Nanobody variants against a Xanthomonadales cytoplasmic protein

Target, a cytoplasmic protein from Xanthomonadales, or possibly one domain of it: MTQVQTRMSRTSELSFNRQALASSQIAVCVYCLKEFQPSRITEWVDEGSGGETALCPFCDIDAVAGFNGEVDSAWVADEHRKQLEYK

Starting nanobody binder, numbered sequentially along the chain: QVQLVESGGGLVQAGGSLRLSCAASGRTEKVKVMGWFRQAPGKEREFVAAIFLRIDITYYADSVKGRFTISRDNAKNTVYLQMNSLKPEDTAVYYCAAGPRFRFFIQLDKNAYWGQGTQVTVSS

Predicted starting complex, target first:
Amino acid sequence: MTQVQTRMSRTSELSFNRQALASSQIAVCVYCLKEFQPSRITEWVDEGSGGETALCPFCDIDAVAGFNGEVDSAWVADEHRKQLEYK
Amino acid sequence: QVQLVESGGGLVQAGGSLRLSCAASGRTEKVKVMGWFRQAPGKEREFVAAIFLRIDITYYADSVKGRFTISRDNAKNTVYLQMNSLKPEDTAVYYCAAGPRFRFFIQLDKNAYWGQGTQVTVSS
């Protein structure tokens, strides 16, 4: 018996995302826009309270989100803009 | 554990220049961003400038753009703040900060390391 699951696009926020990324099909850095396998992530920020946040393996910025299925390019573009706009 | 030591503060006339230095030592391999904040009397500590050590991208508060330049010395784990065209409103204690991440650095990330501060006084 095989059941087709409803595809969920984004699996994680940009913080506290180690467990979500570990079970994601693909990771995207919303700063440098590279897509990569979550296994490429080798550095994490310890958030305390047992949570951790990924650093992008290419640019070191803590702006990595997970996805299953298709990457939500509109969401990624919007988050990219937010990372460039400081106030 | 990261230690930050600032130097270069002092008294200068308006229009003048100063160069601040911040040397980082200790376990610096997890430091991804360094920068400068300042606190004037009666005001909250505010962001001045940051540099991202992997990709050499710099970021400035609007109030200092065009006048201040942040830079670094790869060989010495040292960042600098070149302050030109100084104004009396630039008078503050300037703090070096170092942190493990980009996001929230500018909003005074609680996981950042801080130097002791160096006084900059700009007289009219």

Every structure and outcome here is a computed prediction, not a laboratory measurement.

1. Does the binder fare better or worse with glutamine in place of Arg54, alanine in place of Ile55 and isoleucine in place of Tyr59? Prediction: Far worse than the starting design, which remains the current lead. In CDR2, Arg54 forms a salt bridge with target Asp60, while Ile55 and Tyr59 rest against target Cys59 and Tyr86. The variant has no reliable placement, perhaps because it sheds both charge and bulk.

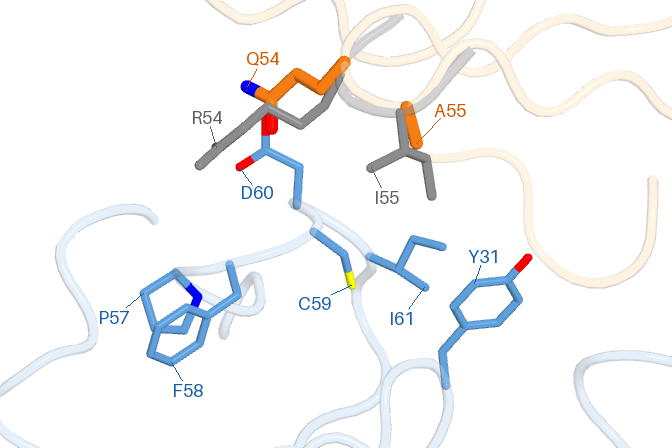
Glutamine 54 and alanine 55 on the earlier pose near target Cys59 and Asp60, with old side chains gray, new ones orange and target residues blue. In every panel, a dashed line is a polar contact in that particular model; the text follows the consensus of the predictions, so the two can differ.

2. With tyrosine in place of Arg101, would the binder lose its grip? Prediction: Yes, it would loosen greatly. This CDR3 arginine lies against target Val45 and pairs with the target's acidic Glu47 and Asp62. Neutral tyrosine cannot form salt bridges, which probably explains why no convincing complex emerges.

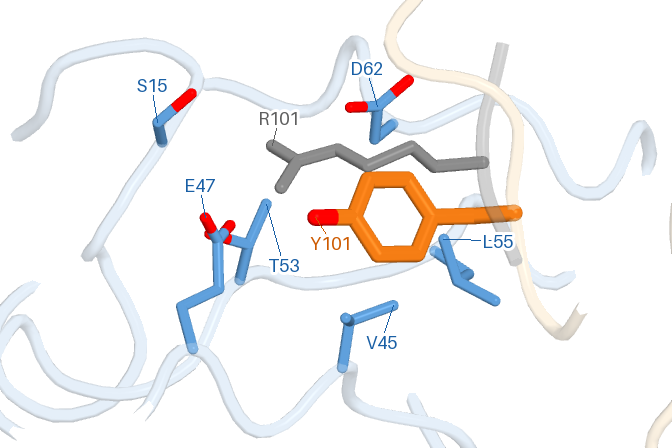
Tyrosine in place of Arg101, near target Val45, Glu47 and Asp62.

3. If the binder carried valine in place of Ile55, alanine in place of Tyr59 and valine in place of Arg103, would binding strengthen? Prediction: No, it would weaken. Val55 still touches target Cys59, but Ala59 gives up target Tyr86, and Val103 loses target Leu14, Ser15 and Asp62. The binder shifts, gaining contacts with target Val45 and Asp46 but breaking the salt bridge from its Lys32 to target Asp60.

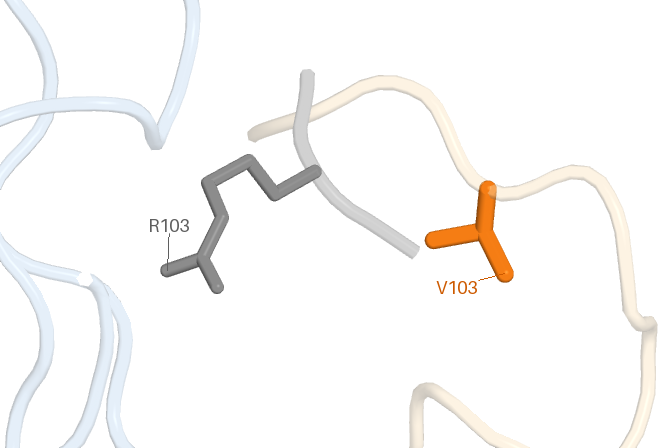
Valine in place of Arg103, with the old binder laid onto the new pose.

4. Is binding unaffected by methionine in place of Ile57, threonine in place of Phe102 and phenylalanine in place of Arg103? Prediction: No, it drops. The original residues meet target Tyr31, Ile61 and Asp62, respectively. The variant's position is uncertain, and no single mutation can be blamed.

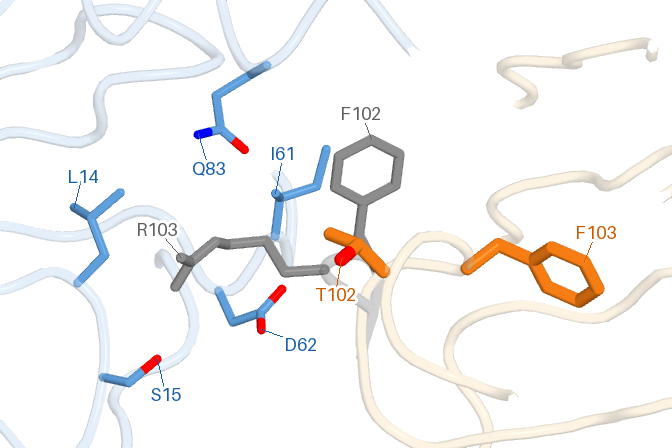
Threonine 102 and phenylalanine 103 on the earlier pose, near target Ser15, Ile61 and Asp62.

5. Does arginine in place of Pro100 compromise binding? Prediction: No, it improves it, and this variant becomes the current lead. Either CDR3 residue only grazes target Val45 and Leu55, and binder Asp62 loses its salt bridge to target Lys87, so the contacts do not explain the gain. Extra positive charge may suit this acidic surface.

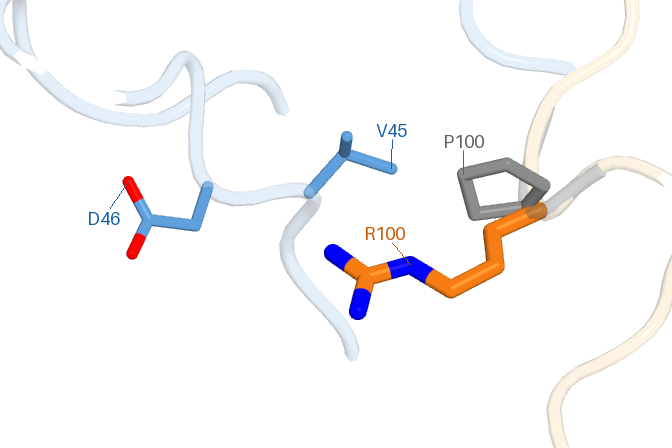
Arginine in place of Pro100, near target Val45 and Asp46.

6. Is binding better or worse with phenylalanine in place of Arg54, isoleucine in place of Arg103 and aspartate in place of Asn111? Prediction: Far worse, with no dependable binding position. The arginines engage target Asp60 and Asp62, and Asn111 brushes target Asp46. Removing two positive charges and adding a negative one plausibly disfavors this acidic patch.

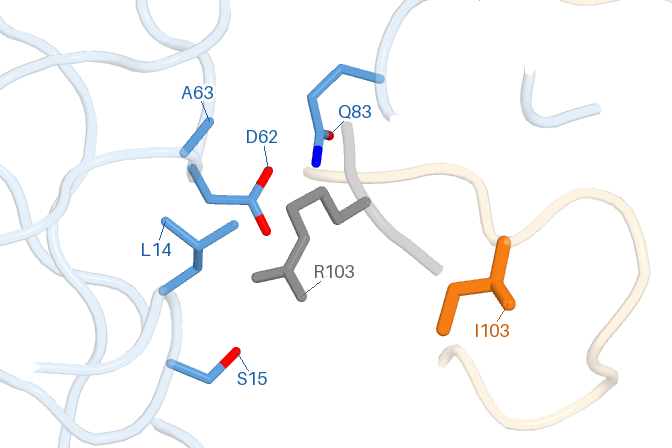
Isoleucine in place of Arg103 on the earlier pose, near target Leu14, Ser15 and Asp62.

7. Would the grip loosen with tryptophan in place of Phe52, asparagine in place of Arg101 and serine in place of Arg103? Prediction: Yes, severely, leaving no credible complex. Phe52 only skims target Ile61, whereas both arginines hold target Asp62. Their short, neutral replacements are likely culprits, though the mutations are not separated.

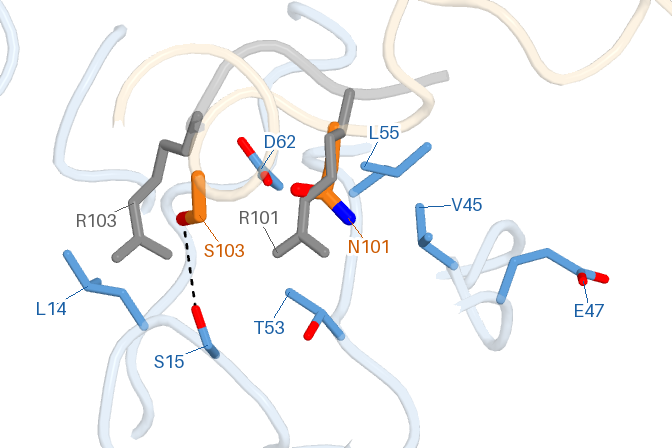
Asparagine 101 and serine 103, near target Ser15, Glu47 and Asp62.

8. Would binding get stronger with threonine in place of Tyr59 and tyrosine in place of both Arg101 and Arg103? Prediction: No, it would be much weaker. In the current lead, Tyr59 hydrogen-bonds to target Tyr31 and the arginines engage target Asp62. The variant finds no clear placement, echoing the result with Tyr101 alone.

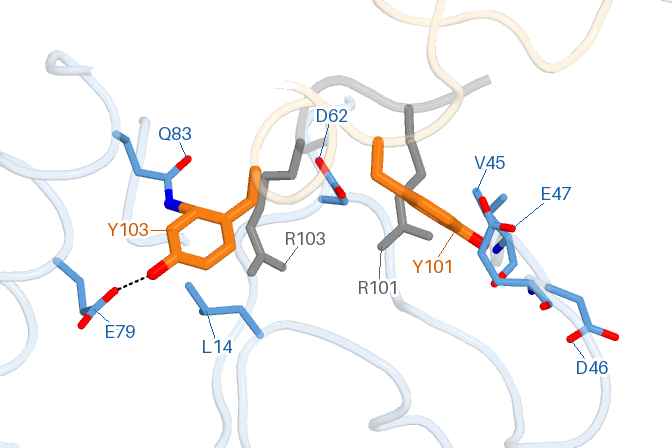
Tyrosines 101 and 103, near target Val45, Glu47 and Asp62.

9. Is it true that lysine in place of Arg54, leucine in place of Ile57 and asparagine in place of Gln107 leave binding unchanged? Prediction: No, it falls. Lys54 keeps the salt bridge to target Asp60, Leu57 still meets target Tyr31, and neither residue at binder position 107 makes a lasting contact. The contacts leave the decline unexplained.

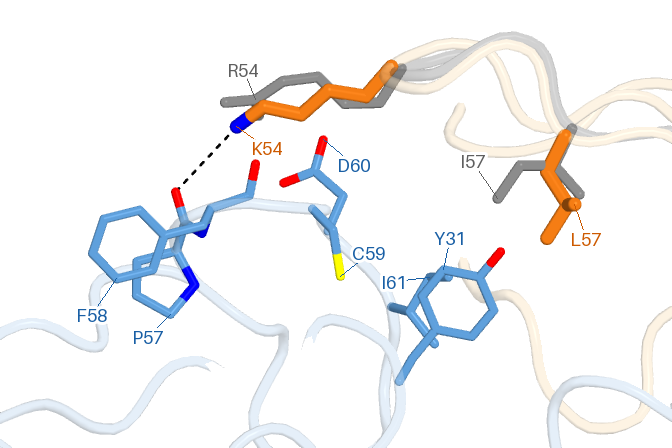
Lysine 54 and leucine 57, near target Tyr31, Phe58 and Asp60.

10. Do isoleucine in place of Phe52, arginine in place of Phe102 and glycine in place of Phe104 compromise binding? Prediction: No, they improve it, and all three enter the current lead. Ile52 settles against target Ile61, which Phe52 only skimmed. Arg102 keeps target Ile61, gives up target Tyr31 and Asp62, and adds hydrogen bonds to target Gln83 and Tyr86. Phe104 grazed target Ser15, whereas Gly104's backbone bonds to target Tyr86. Binder Gln107 also reaches target Lys87. Together, the mutations may let CDR3 fit the target's C-terminal end more closely.

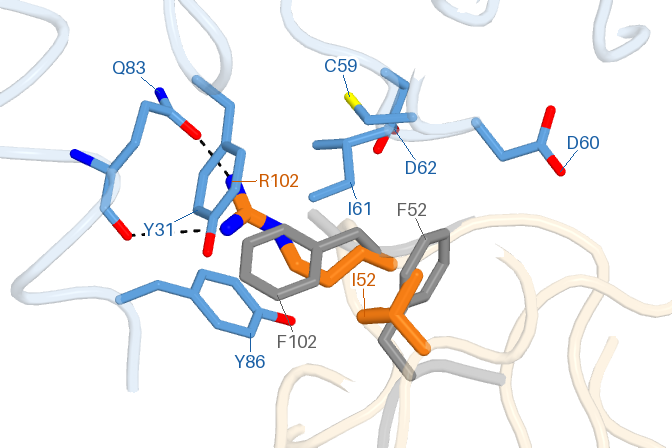
Arginine 102 and isoleucine 52, near target Ile61, Gln83 and Tyr86.

11. Does tyrosine in place of Phe105 leave binding better or worse? Prediction: Far worse, with no trustworthy placement. This CDR3 phenylalanine has only glancing contact with target Tyr86, so the contacts offer little explanation. The added hydroxyl may disturb the loop's shape.

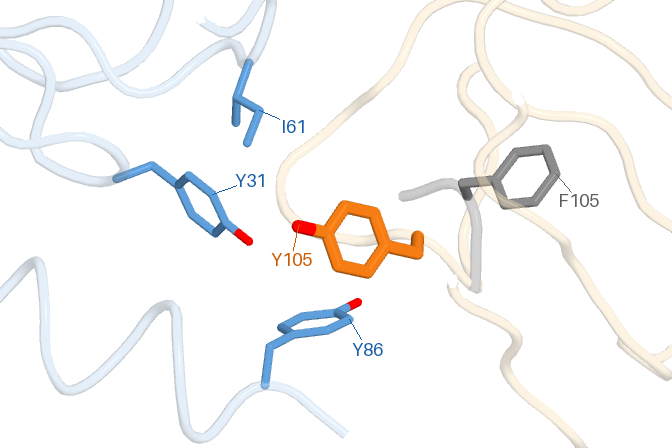
Tyrosine in place of Phe105, near target Tyr31, Ile61 and Tyr86.

12. Would aspartate in place of Glu29 cost the binder any grip? Prediction: No, it stays about the same, and the current lead keeps Glu29. Both CDR1 residues carry the same charge and only brush target Glu43, so shortening the side chain probably matters little.

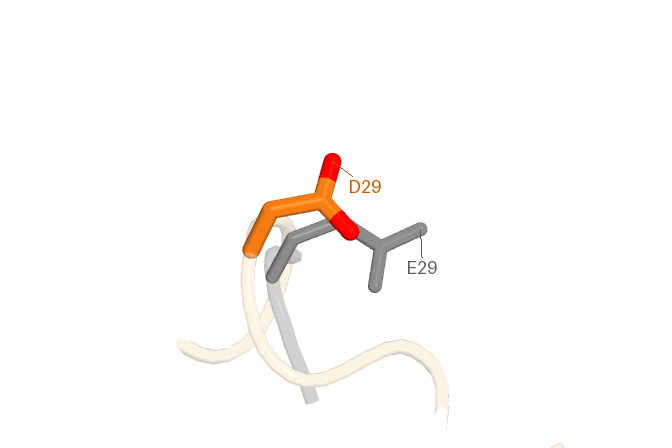
Aspartate in place of Glu29, with no target residue close enough to draw.

13. If the binder carried aspartate in place of Ile106, would it bind more strongly? Prediction: No, it would weaken. Ile106, in CDR3, nestles against target Tyr86 and Lys87. Aspartate adds hydrogen bonds to Tyr86 but loses Lys87, as does binder Gln107. A snug nonpolar fit seems to count for more here than extra polar bonds.

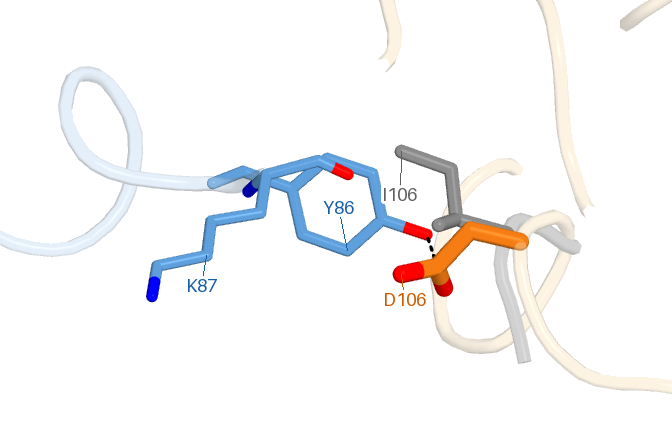
Aspartate in place of Ile106, near target Tyr86 and Lys87.

14. Is binding unaffected by lysine in place of Arg54, glycine in place of Asp56 and tyrosine in place of Phe105? Prediction: No, it drops sharply. Lys54 still pairs with target Asp60, and binder position 56 stays clear of the target. Tyr105 loses touch with target Tyr86, and the backbone bonds to it from binder Arg102 and Gly104 disappear. Tyr105 is the main suspect, given its result alone.

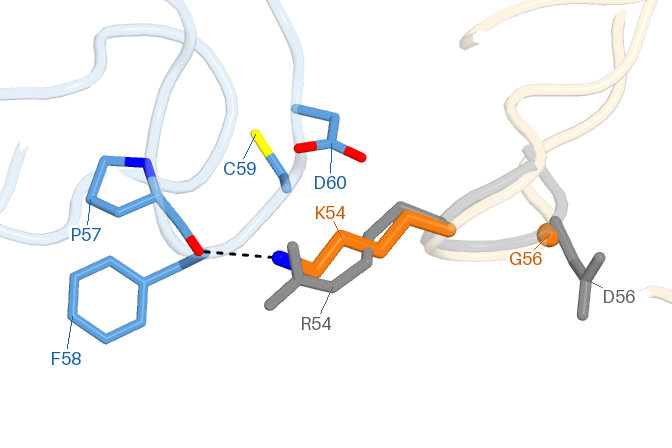
Lysine 54 and glycine 56, near target Pro57, Phe58 and Asp60.

15. Is binding compromised by leucine in place of Arg103 and tyrosine in place of both Ile106 and Gln107? Prediction: Yes, badly, with no reliable complex. Arg103's backbone bonds to target Asp62, while Ile106 and Gln107 hold the target's Tyr86–Lys87 tail. Lost charge or crowding by the new rings could be responsible.

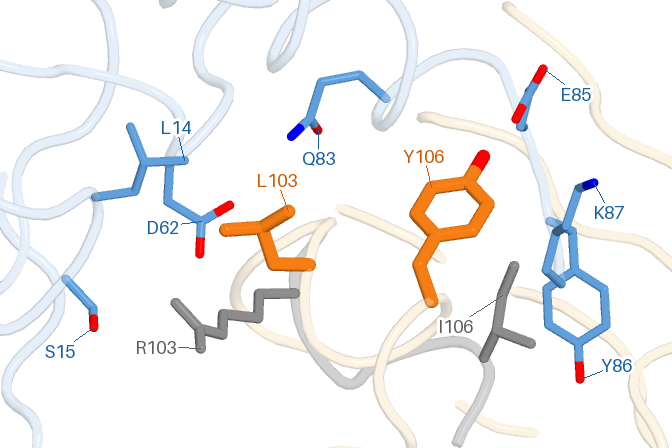
Leucine 103 and tyrosine 106, near target Asp62, Tyr86 and Lys87.

16. Is binding better or worse with lysine in place of Arg54, leucine in place of Ile57 and glycine in place of Asp109? Prediction: Better, and all three are kept. Lys54 retains the hydrogen bond to target Pro57's backbone but not the salt bridge to target Asp60. Leu57 still meets target Tyr31, binder position 109 has no steady contact either way, and binder Gln107 loses its hydrogen bond to target Lys87. These contacts do not explain the gain. Variant 9 shares the first two mutations, which hints at a benefit from Gly109, but it builds on a different lead.

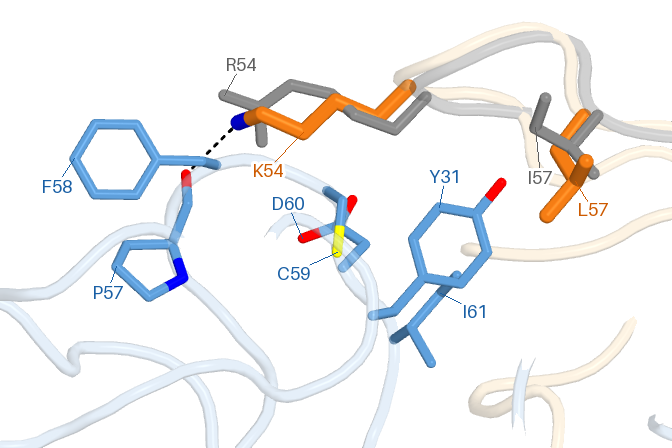
Lysine 54 and leucine 57, near target Tyr31, Pro57 and Asp60.

Variant 16 is the best overall, with a confidently modelled interface and far better predicted binding than the start. It carries Ile52, Lys54, Leu57, Arg100, Arg102, Gly104 and Gly109.

Final binder: QVQLVESGGGLVQAGGSLRLSCAASGRTEKVKVMGWFRQAPGKEREFVAAIILKIDLTYYADSVKGRFTISRDNAKNTVYLQMNSLKPEDTAVYYCAAGRRRRGFIQLGKNAYWGQGTQVTVSS

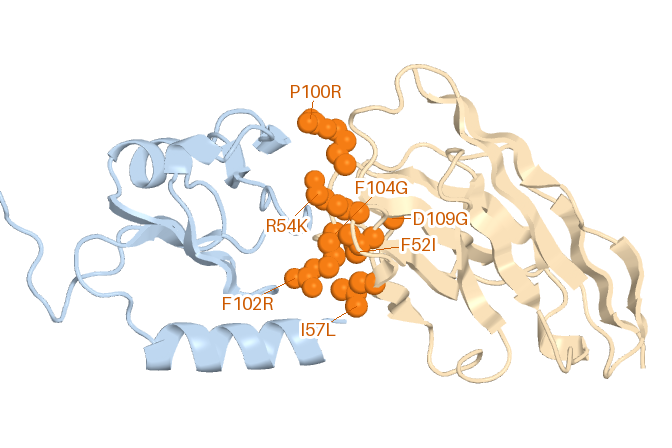
The final complex, with the target pale blue, the binder pale orange and side chains that differ from the start as orange spheres.

For this target, the predictions favor positive side chains facing its acidic loops. Binder Arg101 pairs with target Glu47 and Asp62, Arg103 with target Asp62, and Lys30 and Lys32 with target Glu43. Lys32 and a basic residue at binder position 54 also meet target Asp60. Around these, the predictions favor nonpolar contacts from binder Ile55 to target Cys59, Leu57 to target Tyr31, and Tyr59 and Ile106 to target Tyr86, with binder Arg102 spanning target Ile61, Gln83 and Tyr86. Arginine is also preferred to proline at binder position 100.

In the binder, the predictions argue against tyrosine at 101 or 105 and aspartate at 106, each tested alone. Every variant that removes the positive charge at 54 or 103 also fares worse, though always alongside other mutations.